# Nanobody mutants against a bacterial diphosphokinase

The target is bacterial 2-amino-4-hydroxy-6-hydroxymethyldihydropteridine diphosphokinase.

Target sequence: MRYAISLGSNDKSGEYLKKAIDALKKSGEIEKVSPVYETEPFETPCTENFLNACIILKTGMRPAELLDFTQGIERSLGRTSKGDKACRTIDIDILLAMDTIFYSRNLRIPHPELHRRGFFLVPLSDIAGGWIDPLTGKRIKELVEDLGNTGGIWKTGISLE

Starting nanobody, numbered sequentially along the chain: DVQLVESGGGSVQAGGSLRLSCAASGKTSSVKMMGWFRQAPGKEREGVAAGMTTDSYRYYADSVKGRFTVSLDNAENTVYLQMNSLKPEDTALYYCAAFAFDSDGTALTRTGVYWGQGTQVTVSS

A model of the two together, with the target as the first chain:
Amino acid sequence: MRYAISLGSNDKSGEYLKKAIDALKKSGEIEKVSPVYETEPFETPCTENFLNACIILKTGMRPAELLDFTQGIERSLGRTSKGDKACRTIDIDILLAMDTIFYSRNLRIPHPELHRRGFFLVPLSDIAGGWIDPLTGKRIKELVEDLGNTGGIWKTGISLE
Amino acid sequence: DVQLVESGGGSVQAGGSLRLSCAASGKTSSVKMMGWFRQAPGKEREGVAAGMTTDSYRYYADSVKGRFTVSLDNAENTVYLQMNSLKPEDTALYYCAAFAFDSDGTALTRTGVYWGQGTQVTVSS
Repeated sequence: MRYAISLGSNDKSGEYLKKAIDALKKSGEIEKVSPVYETEPFETPCTENFLNACIILKTGMRPAELLDFTQGIERSLGRTSKGDKACRTIDIDILLAMDTIFYSRNLRIPHPELHRRGFFLVPLSDIAGGWIDPLTGKRIKELVEDLGNTGGIWKTGISLE
Repeated sequence: DVQLVESGGGSVQAGGSLRLSCAASGKTSSVKMMGWFRQAPGKEREGVAAGMTTDSYRYYADSVKGRFTVSLDNAENTVYLQMNSLKPEDTALYYCAAFAFDSDGTALTRTGVYWGQGTQVTVSS
């Protein structure tokens, strides 16, 4: 199964993104990695910008197994003290499982916010612009165009490969 | 197999309303999501709205959110689309879709989606 996965962190060094990718390699083959983008915070108490990237992961894990695996990575990497570091996190979101739909109490694929989030769509379009969201019927690159304004999203020079 | 029969299409002035319905028959026990897609001339088919048969989850395309409401009658295996405040850009062939899930009810099957024949909606200015 090939999954489109979003990685997000408010750690501007990119180290949390790198650690998440290294951990994800234990679950399968990372076929593609997007550029790293800096994005303005959205619906968060954090005032610092985030780093966002997407990957394509080929794995034998089923959607529920992959969710458990990614949540384990988030817990392992998100163990920081409170205070000014309370916003330092790693977020791993499963965006797509090829052209399929998965629906359970704890997991929805396609991600329900995919079509509304520039920090999902912009990096994803670099590596999966031709993929089709089965609920919208639209290609990822079309979803980016439909979103329109992506102000507050900038490509960085950070490499995760 | 699942068979879908749409009804309720037609012509209406901009600002008007229409209600589409779609009844599913056949092997409907695997159907856990039903919804509506549309295709305007020269465009690709796009999702409009969908709902789970098992809970209150509803999906709406941003272009129709606040104007369209999808609802389901599980006893009748029927999905409805209430379309209010219609605009000329809503003119399209509207297709009912039924999504067949695997035996544990969590993932789309390999057959995936069943489609109706479509019902025309025309909105004049």

All structures and binding effects described here come from computation, and none is measured.

## CDR3 beside target I101 and R62

Binder L108, in CDR3, rests against target I101 and makes a backbone hydrogen bond with it. What does the replacement L108K do?

Result: Predicted binding is stronger, and this mutant becomes the best design so far. K108 itself only grazes target M1, D99 and T100, but the bonding around it changes. Binder T106 lets go of target F102 and Y103, while new backbone hydrogen bonds join binder G105 to target Y103, binder A107 to target I101, and binder T109 to target D99. The benefit probably comes from CDR3 settling into a different alignment along the target strand, more than from any contact of the lysine.

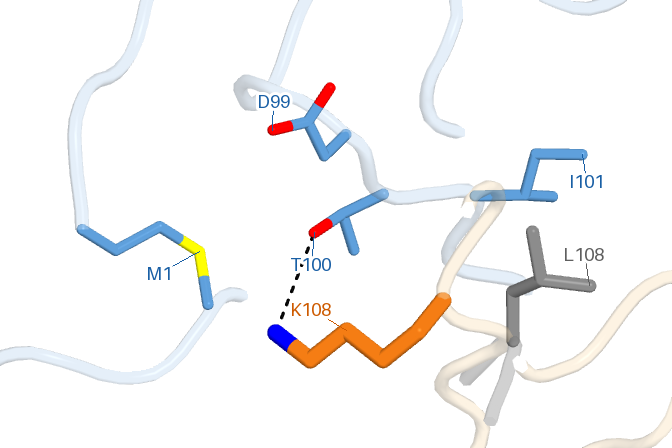
Binder L108K with target M1, D99, T100 and I101, with the old side chain in gray, the new one in orange and the target's residues in blue. Only one of the repeated predictions is pictured each time, with dashes for its possible hydrogen bonds; only those that persist from model to model count as bonds in the text.

Binder D104, also in CDR3, lies against target R62. How does D104E, which keeps the negative charge and adds a carbon, affect the design?

Result: Predicted binding is essentially unchanged, so D104 stays. The glutamate keeps the contact and adds a salt bridge to target R62. An ion pair may bring little here, since it must pay for shedding water and ordering a longer side chain.

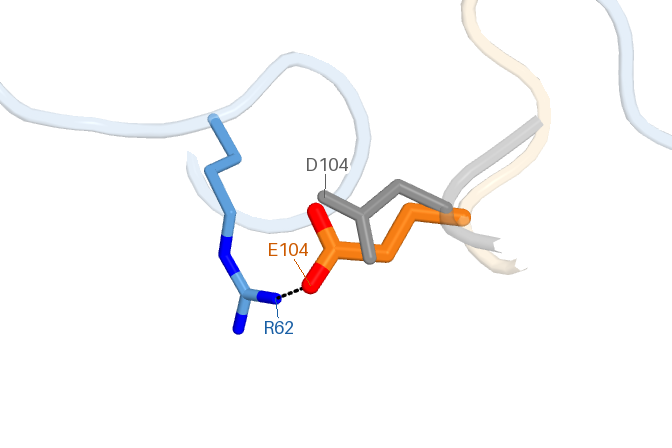
Binder D104E with target R62.

## CDR2 and CDR3 at target R108 and D99

In CDR2, the ring of binder Y57 sits against target R108. What follows from Y57R?

Result: The predicted effect is strongly negative, and the replacement is dropped. The mutant has no reliable modelled pose, so its contacts cannot be read. An aromatic ring is a good partner for arginine's flat, charged group, and replacing it with another positive charge plausibly turns attraction into repulsion.

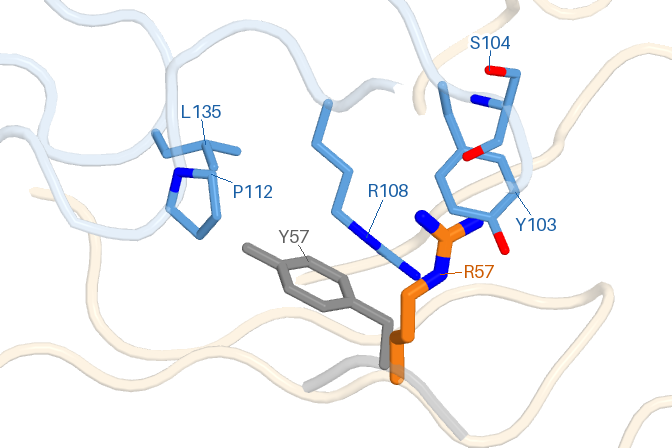
Binder Y57R, overlaid on the earlier design's pose, with target Y103, S104, R108, P112 and L135.

Binder T109, in CDR3, hydrogen bonds to the backbone of target D99 through both its main chain and its side chain. It also nestles among target D99, T100, I101 and P134. How does T109K fare?

Result: Predicted binding is much weaker, and T109 is kept. No dependable pose emerges. Although lysine might seem a natural partner for target D99, it is probably too long for this snug site, and it lacks the hydroxyl that threonine holds close to the backbone.

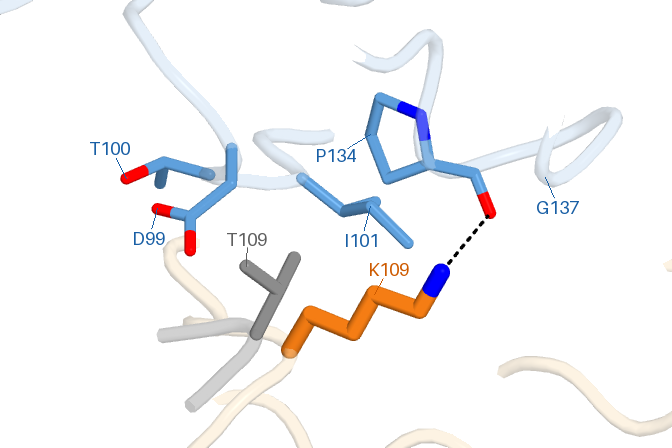
Binder T109K with target D99, T100, I101, P134 and G137.

What happens when binder Y57, the CDR2 neighbor of target R108, loses its hydroxyl through Y57F?

Result: The predicted effect is neutral, and the best design so far retains tyrosine. F57 still lies against target R108 and also touches target P112. Taken with Y57R, this suggests that the ring does the work and the hydroxyl is dispensable.

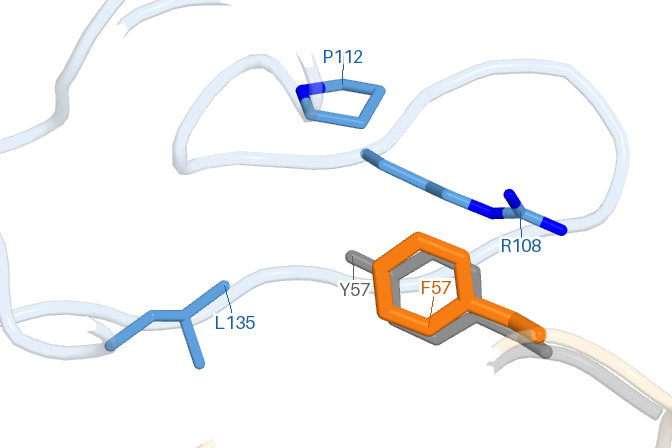
Binder Y57F with target R108, P112 and L135.

## CDR3 along the target strand

Binder G105 has no side chain and meets the target through a backbone hydrogen bond to Y103. What is the effect of G105S?

Result: Predicted binding is far weaker, so the serine is discarded. The mutant cannot be placed on the target with confidence, which leaves the cause uncertain. Serine may take away some of glycine's backbone freedom while being too short to make compensating contacts.

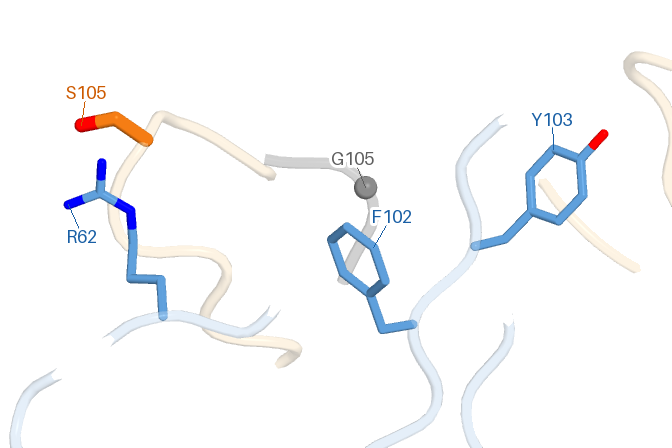
Binder G105S, overlaid on the earlier design's pose, with target R62, F102 and Y103.

Binder A107, further along CDR3, forms a backbone hydrogen bond with target I101. How does the design respond to A107V?

Result: The predicted effect is positive, making L108K/A107V the best design so far. V107 preserves the hydrogen bond and adds side-chain packing against target I101. Valine probably helps by covering more of that nonpolar residue, and its branched shape also favors an extended backbone suited to pairing with a strand.

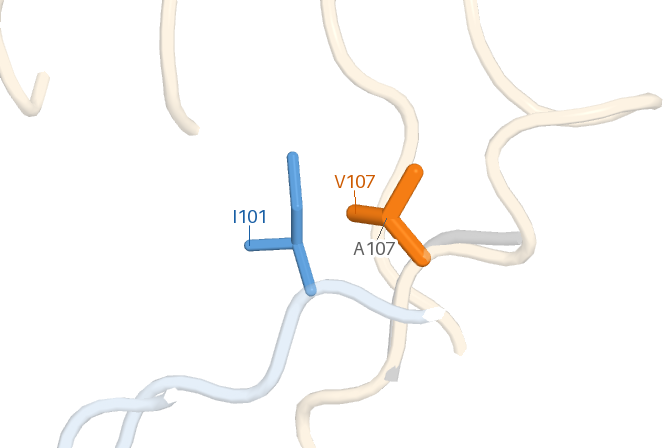
Binder A107V with target I101.

In this design, binder D104 forms a salt bridge with target R62. What does D104E do in the new setting?

Result: There is no appreciable change in predicted binding, and D104 remains. E104 makes the same salt bridge, while binder R110 loses its packing against target D99. Either acid appears able to serve target R62, with no advantage from the extra length.

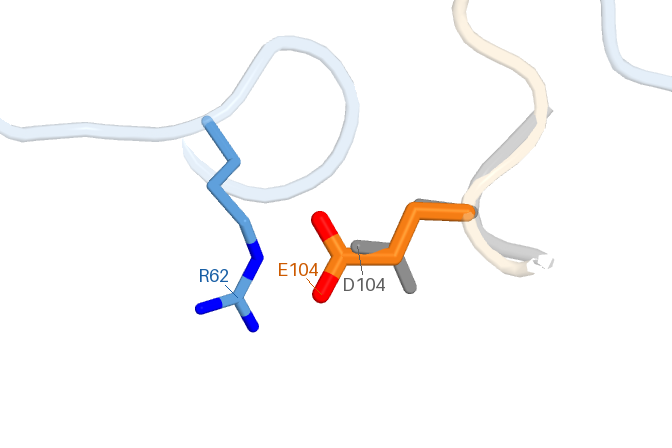
Binder D104E with target R62.

Binder T109 still hydrogen bonds to the backbone of target D99 and touches target D99, T100, I101 and P134. What comes of T109N, which supplies another small polar side chain?

Result: Much weaker binding is predicted, and threonine stays. N109 touches and hydrogen bonds to target D99, but the bonds to that residue's backbone disappear, as does the packing against target T100, I101 and P134. Binder R110 also loses its packing on target D99. Polarity alone seems insufficient: the site appears to need threonine's compact pairing of a hydroxyl and a methyl group, which neither asparagine nor lysine offers.

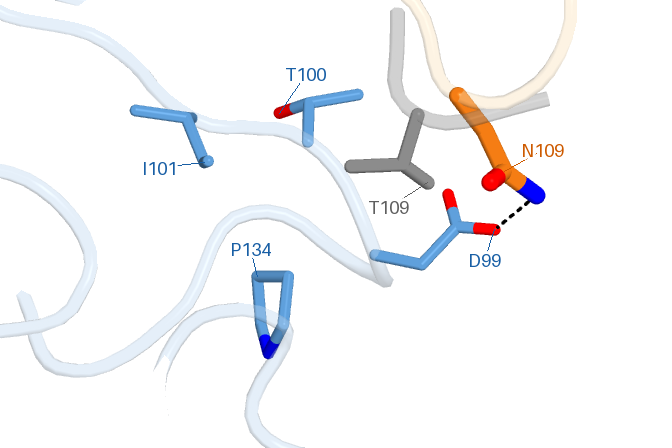
Binder T109N with target D99, T100, I101 and P134.

Binder V107 contacts target I101 through both its side chain and a backbone hydrogen bond. How does V107N, similar in size but polar, compare?

Result: The predicted effect is sharply negative, so V107 is retained. The model yields no trustworthy pose. An amide would likely give up hydrogen bonds to water without finding a substitute on the isoleucine side chain. Along with A107V, this points to a preference for nonpolar packing here.

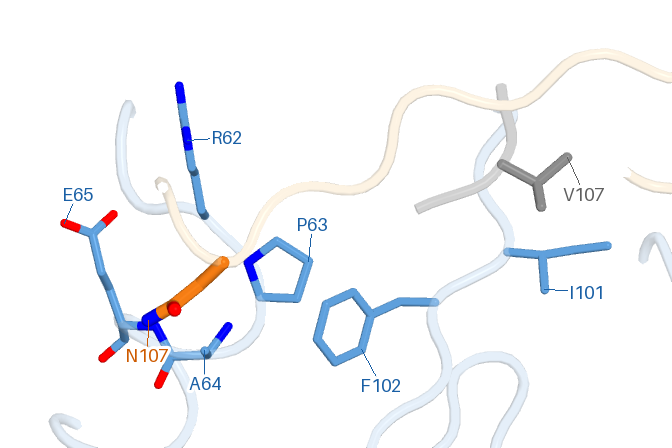
Binder V107N, overlaid on the earlier design's pose, with target R62, P63, A64, E65, I101 and F102.

Binder G105 continues to hydrogen bond through its backbone to target Y103. What does G105I, with a branched nonpolar side chain, bring?

Result: Predicted binding is substantially weaker, and the mutant is set aside. I105 merely brushes target I101, F102 and Y103, and the backbone bond is gone. Binder T106 gains packing on target T100 and F102, but binder V107, T109 and R110 lose theirs on target I101, T100 and D99, respectively. Bulk branching so near the backbone probably pushes the loop out of alignment.

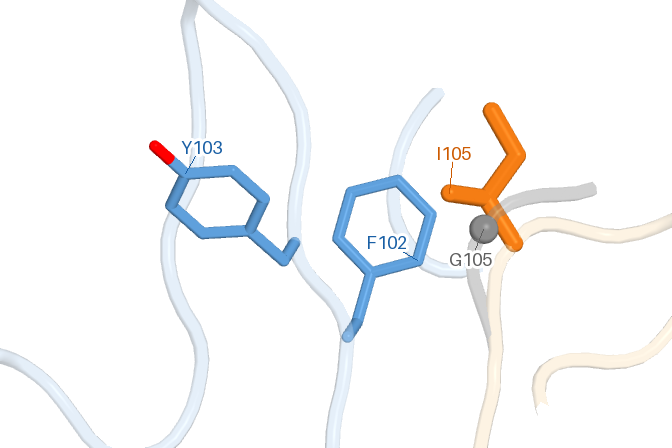
Binder G105I with target F102 and Y103.

## CDR2 and CDR3 around target Y103

With A107V now present in CDR3, binder Y57 still rests on target R108. What does Y57R do in this background?

Result: The predicted effect is again strongly negative, and Y57 stays. As before, no reliable pose is found. The repetition supports the inference that an aromatic ring suits target R108 far better than a like charge does.

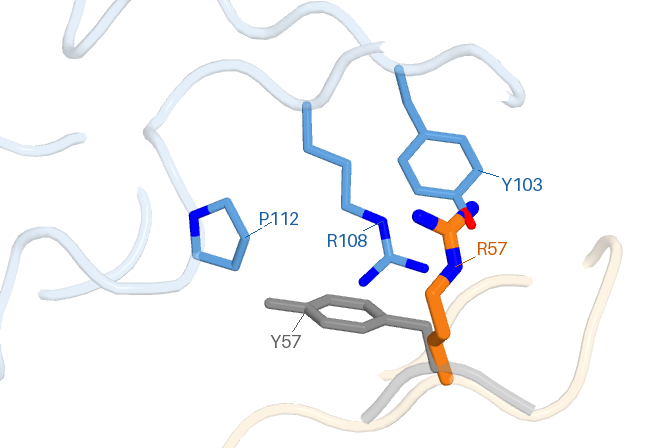
Binder Y57R, overlaid on the earlier design's pose, with target Y103, R108 and P112.

Binder G105 offers target Y103 only its backbone hydrogen bond. What happens with G105R, which adds a long, positively charged side chain?

Result: Predicted binding is stronger, and L108K/A107V/G105R becomes the best design so far. R105 keeps the backbone bond and lies against target F102 and S104. Unlike isoleucine, arginine is slender near the backbone, and unlike serine, it has a long reach. That combination probably lets it add contacts without disturbing the strand pairing, so the earlier setbacks at this position do not mean that glycine is required.

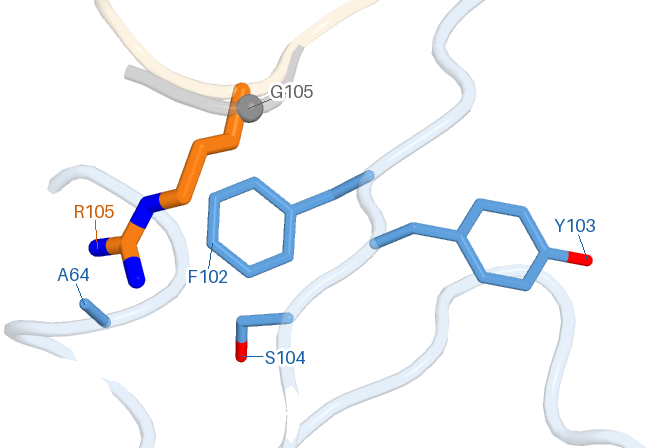
Binder G105R with target A64, F102, Y103 and S104.

Binder R105 now touches target F102 and S104 while bonding to the backbone of target Y103. How does R105K, which conserves the charge, perform?

Result: The predicted effect is negative, so arginine is kept. K105 holds the backbone bond and the contact with target F102, but misses target S104. Binder T106 gains packing on target T100, and binder T109 gains a hydrogen bond to target D99. However, binder T109 no longer packs against target D99 or T100, nor binder V107 against target I101. Arginine's broad, flat tip therefore seems to contribute something that charge alone cannot.

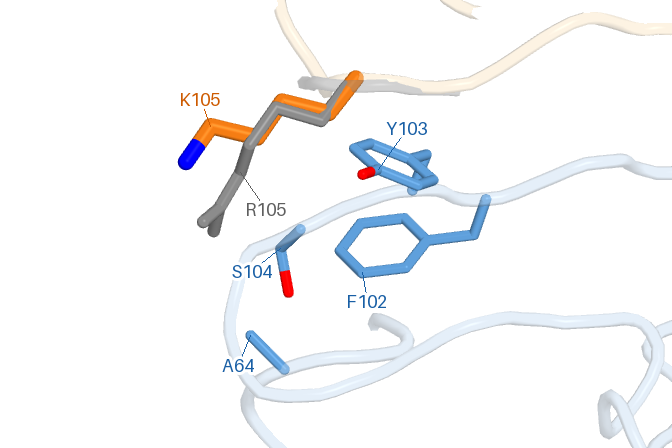
Binder R105K with target A64, F102, Y103 and S104.

Binder D55, in CDR2, touched target Y103 in the starting design but has no persistent target contact in the best design so far. What is the effect of removing its charge with D55N?

Result: Far weaker binding is predicted, and D55 is retained. The mutant has no dependable pose, and direct contacts do not explain the loss. The aspartate might support the shape of CDR2 or attract target R108 from a distance, but both ideas are conjecture.

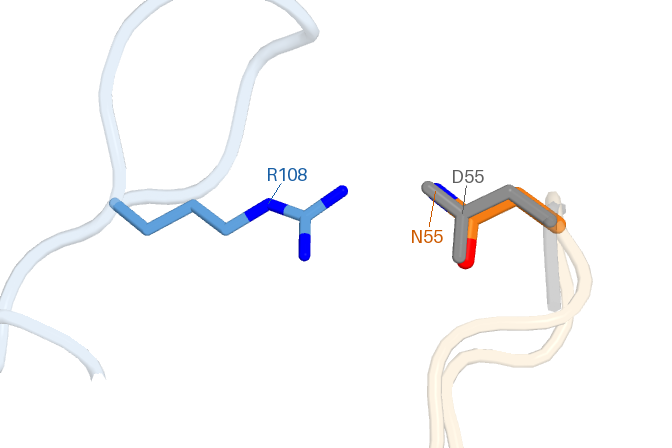
Binder D55N, overlaid on the earlier design's pose, with target R108.

## The whole interface

The best design overall is L108K/A107V/G105R. Its predicted binding is far stronger than that of the starting nanobody, and its interface is modelled with confidence.

Final sequence: DVQLVESGGGSVQAGGSLRLSCAASGKTSSVKMMGWFRQAPGKEREGVAAGMTTDSYRYYADSVKGRFTVSLDNAENTVYLQMNSLKPEDTALYYCAAFAFDSDRTVKTRTGVYWGQGTQVTVSS

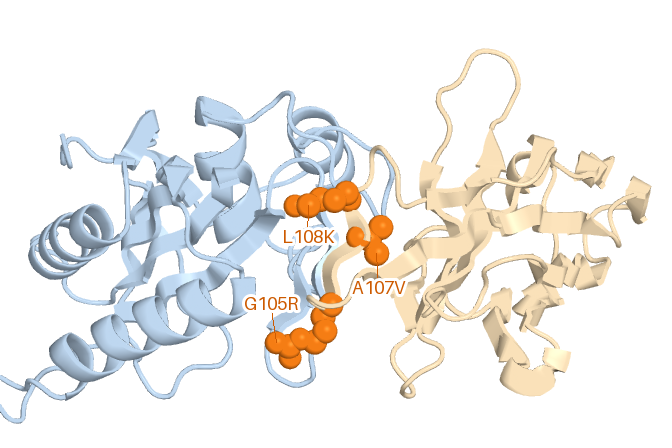
The whole final complex, with the target in pale blue, the binder in pale orange and the side chains that differ from the start as orange spheres.

The predictions favor a CDR3 that runs alongside the target strand, with binder positions 105, 107 and 109 bonding through the backbone to target Y103, I101 and D99. Position 105 does best with arginine reaching over target F102 and S104, position 107 with nonpolar valine against target I101, and position 109 with compact threonine. Lysine is favored over leucine at binder 108, apparently through its effect on the loop's alignment. Either acid at binder 104 suits target R62, and either tyrosine or phenylalanine at binder 57 suits target R108.

Other contacts are present in the final model but untested by replacement. Binder F99 and F101 cover target I101, binder M52 meets target Y103, and binder F37 and Y59 meet target L135. Salt bridges link binder E46, D62 and R110 to target K138, R116 and D99, respectively.

On the binder, the predictions argue against arginine at 57, serine or isoleucine at 105, asparagine at 107, and lysine or asparagine at 109. They also favor keeping the aspartate at 55, even though it makes no lasting contact with the target.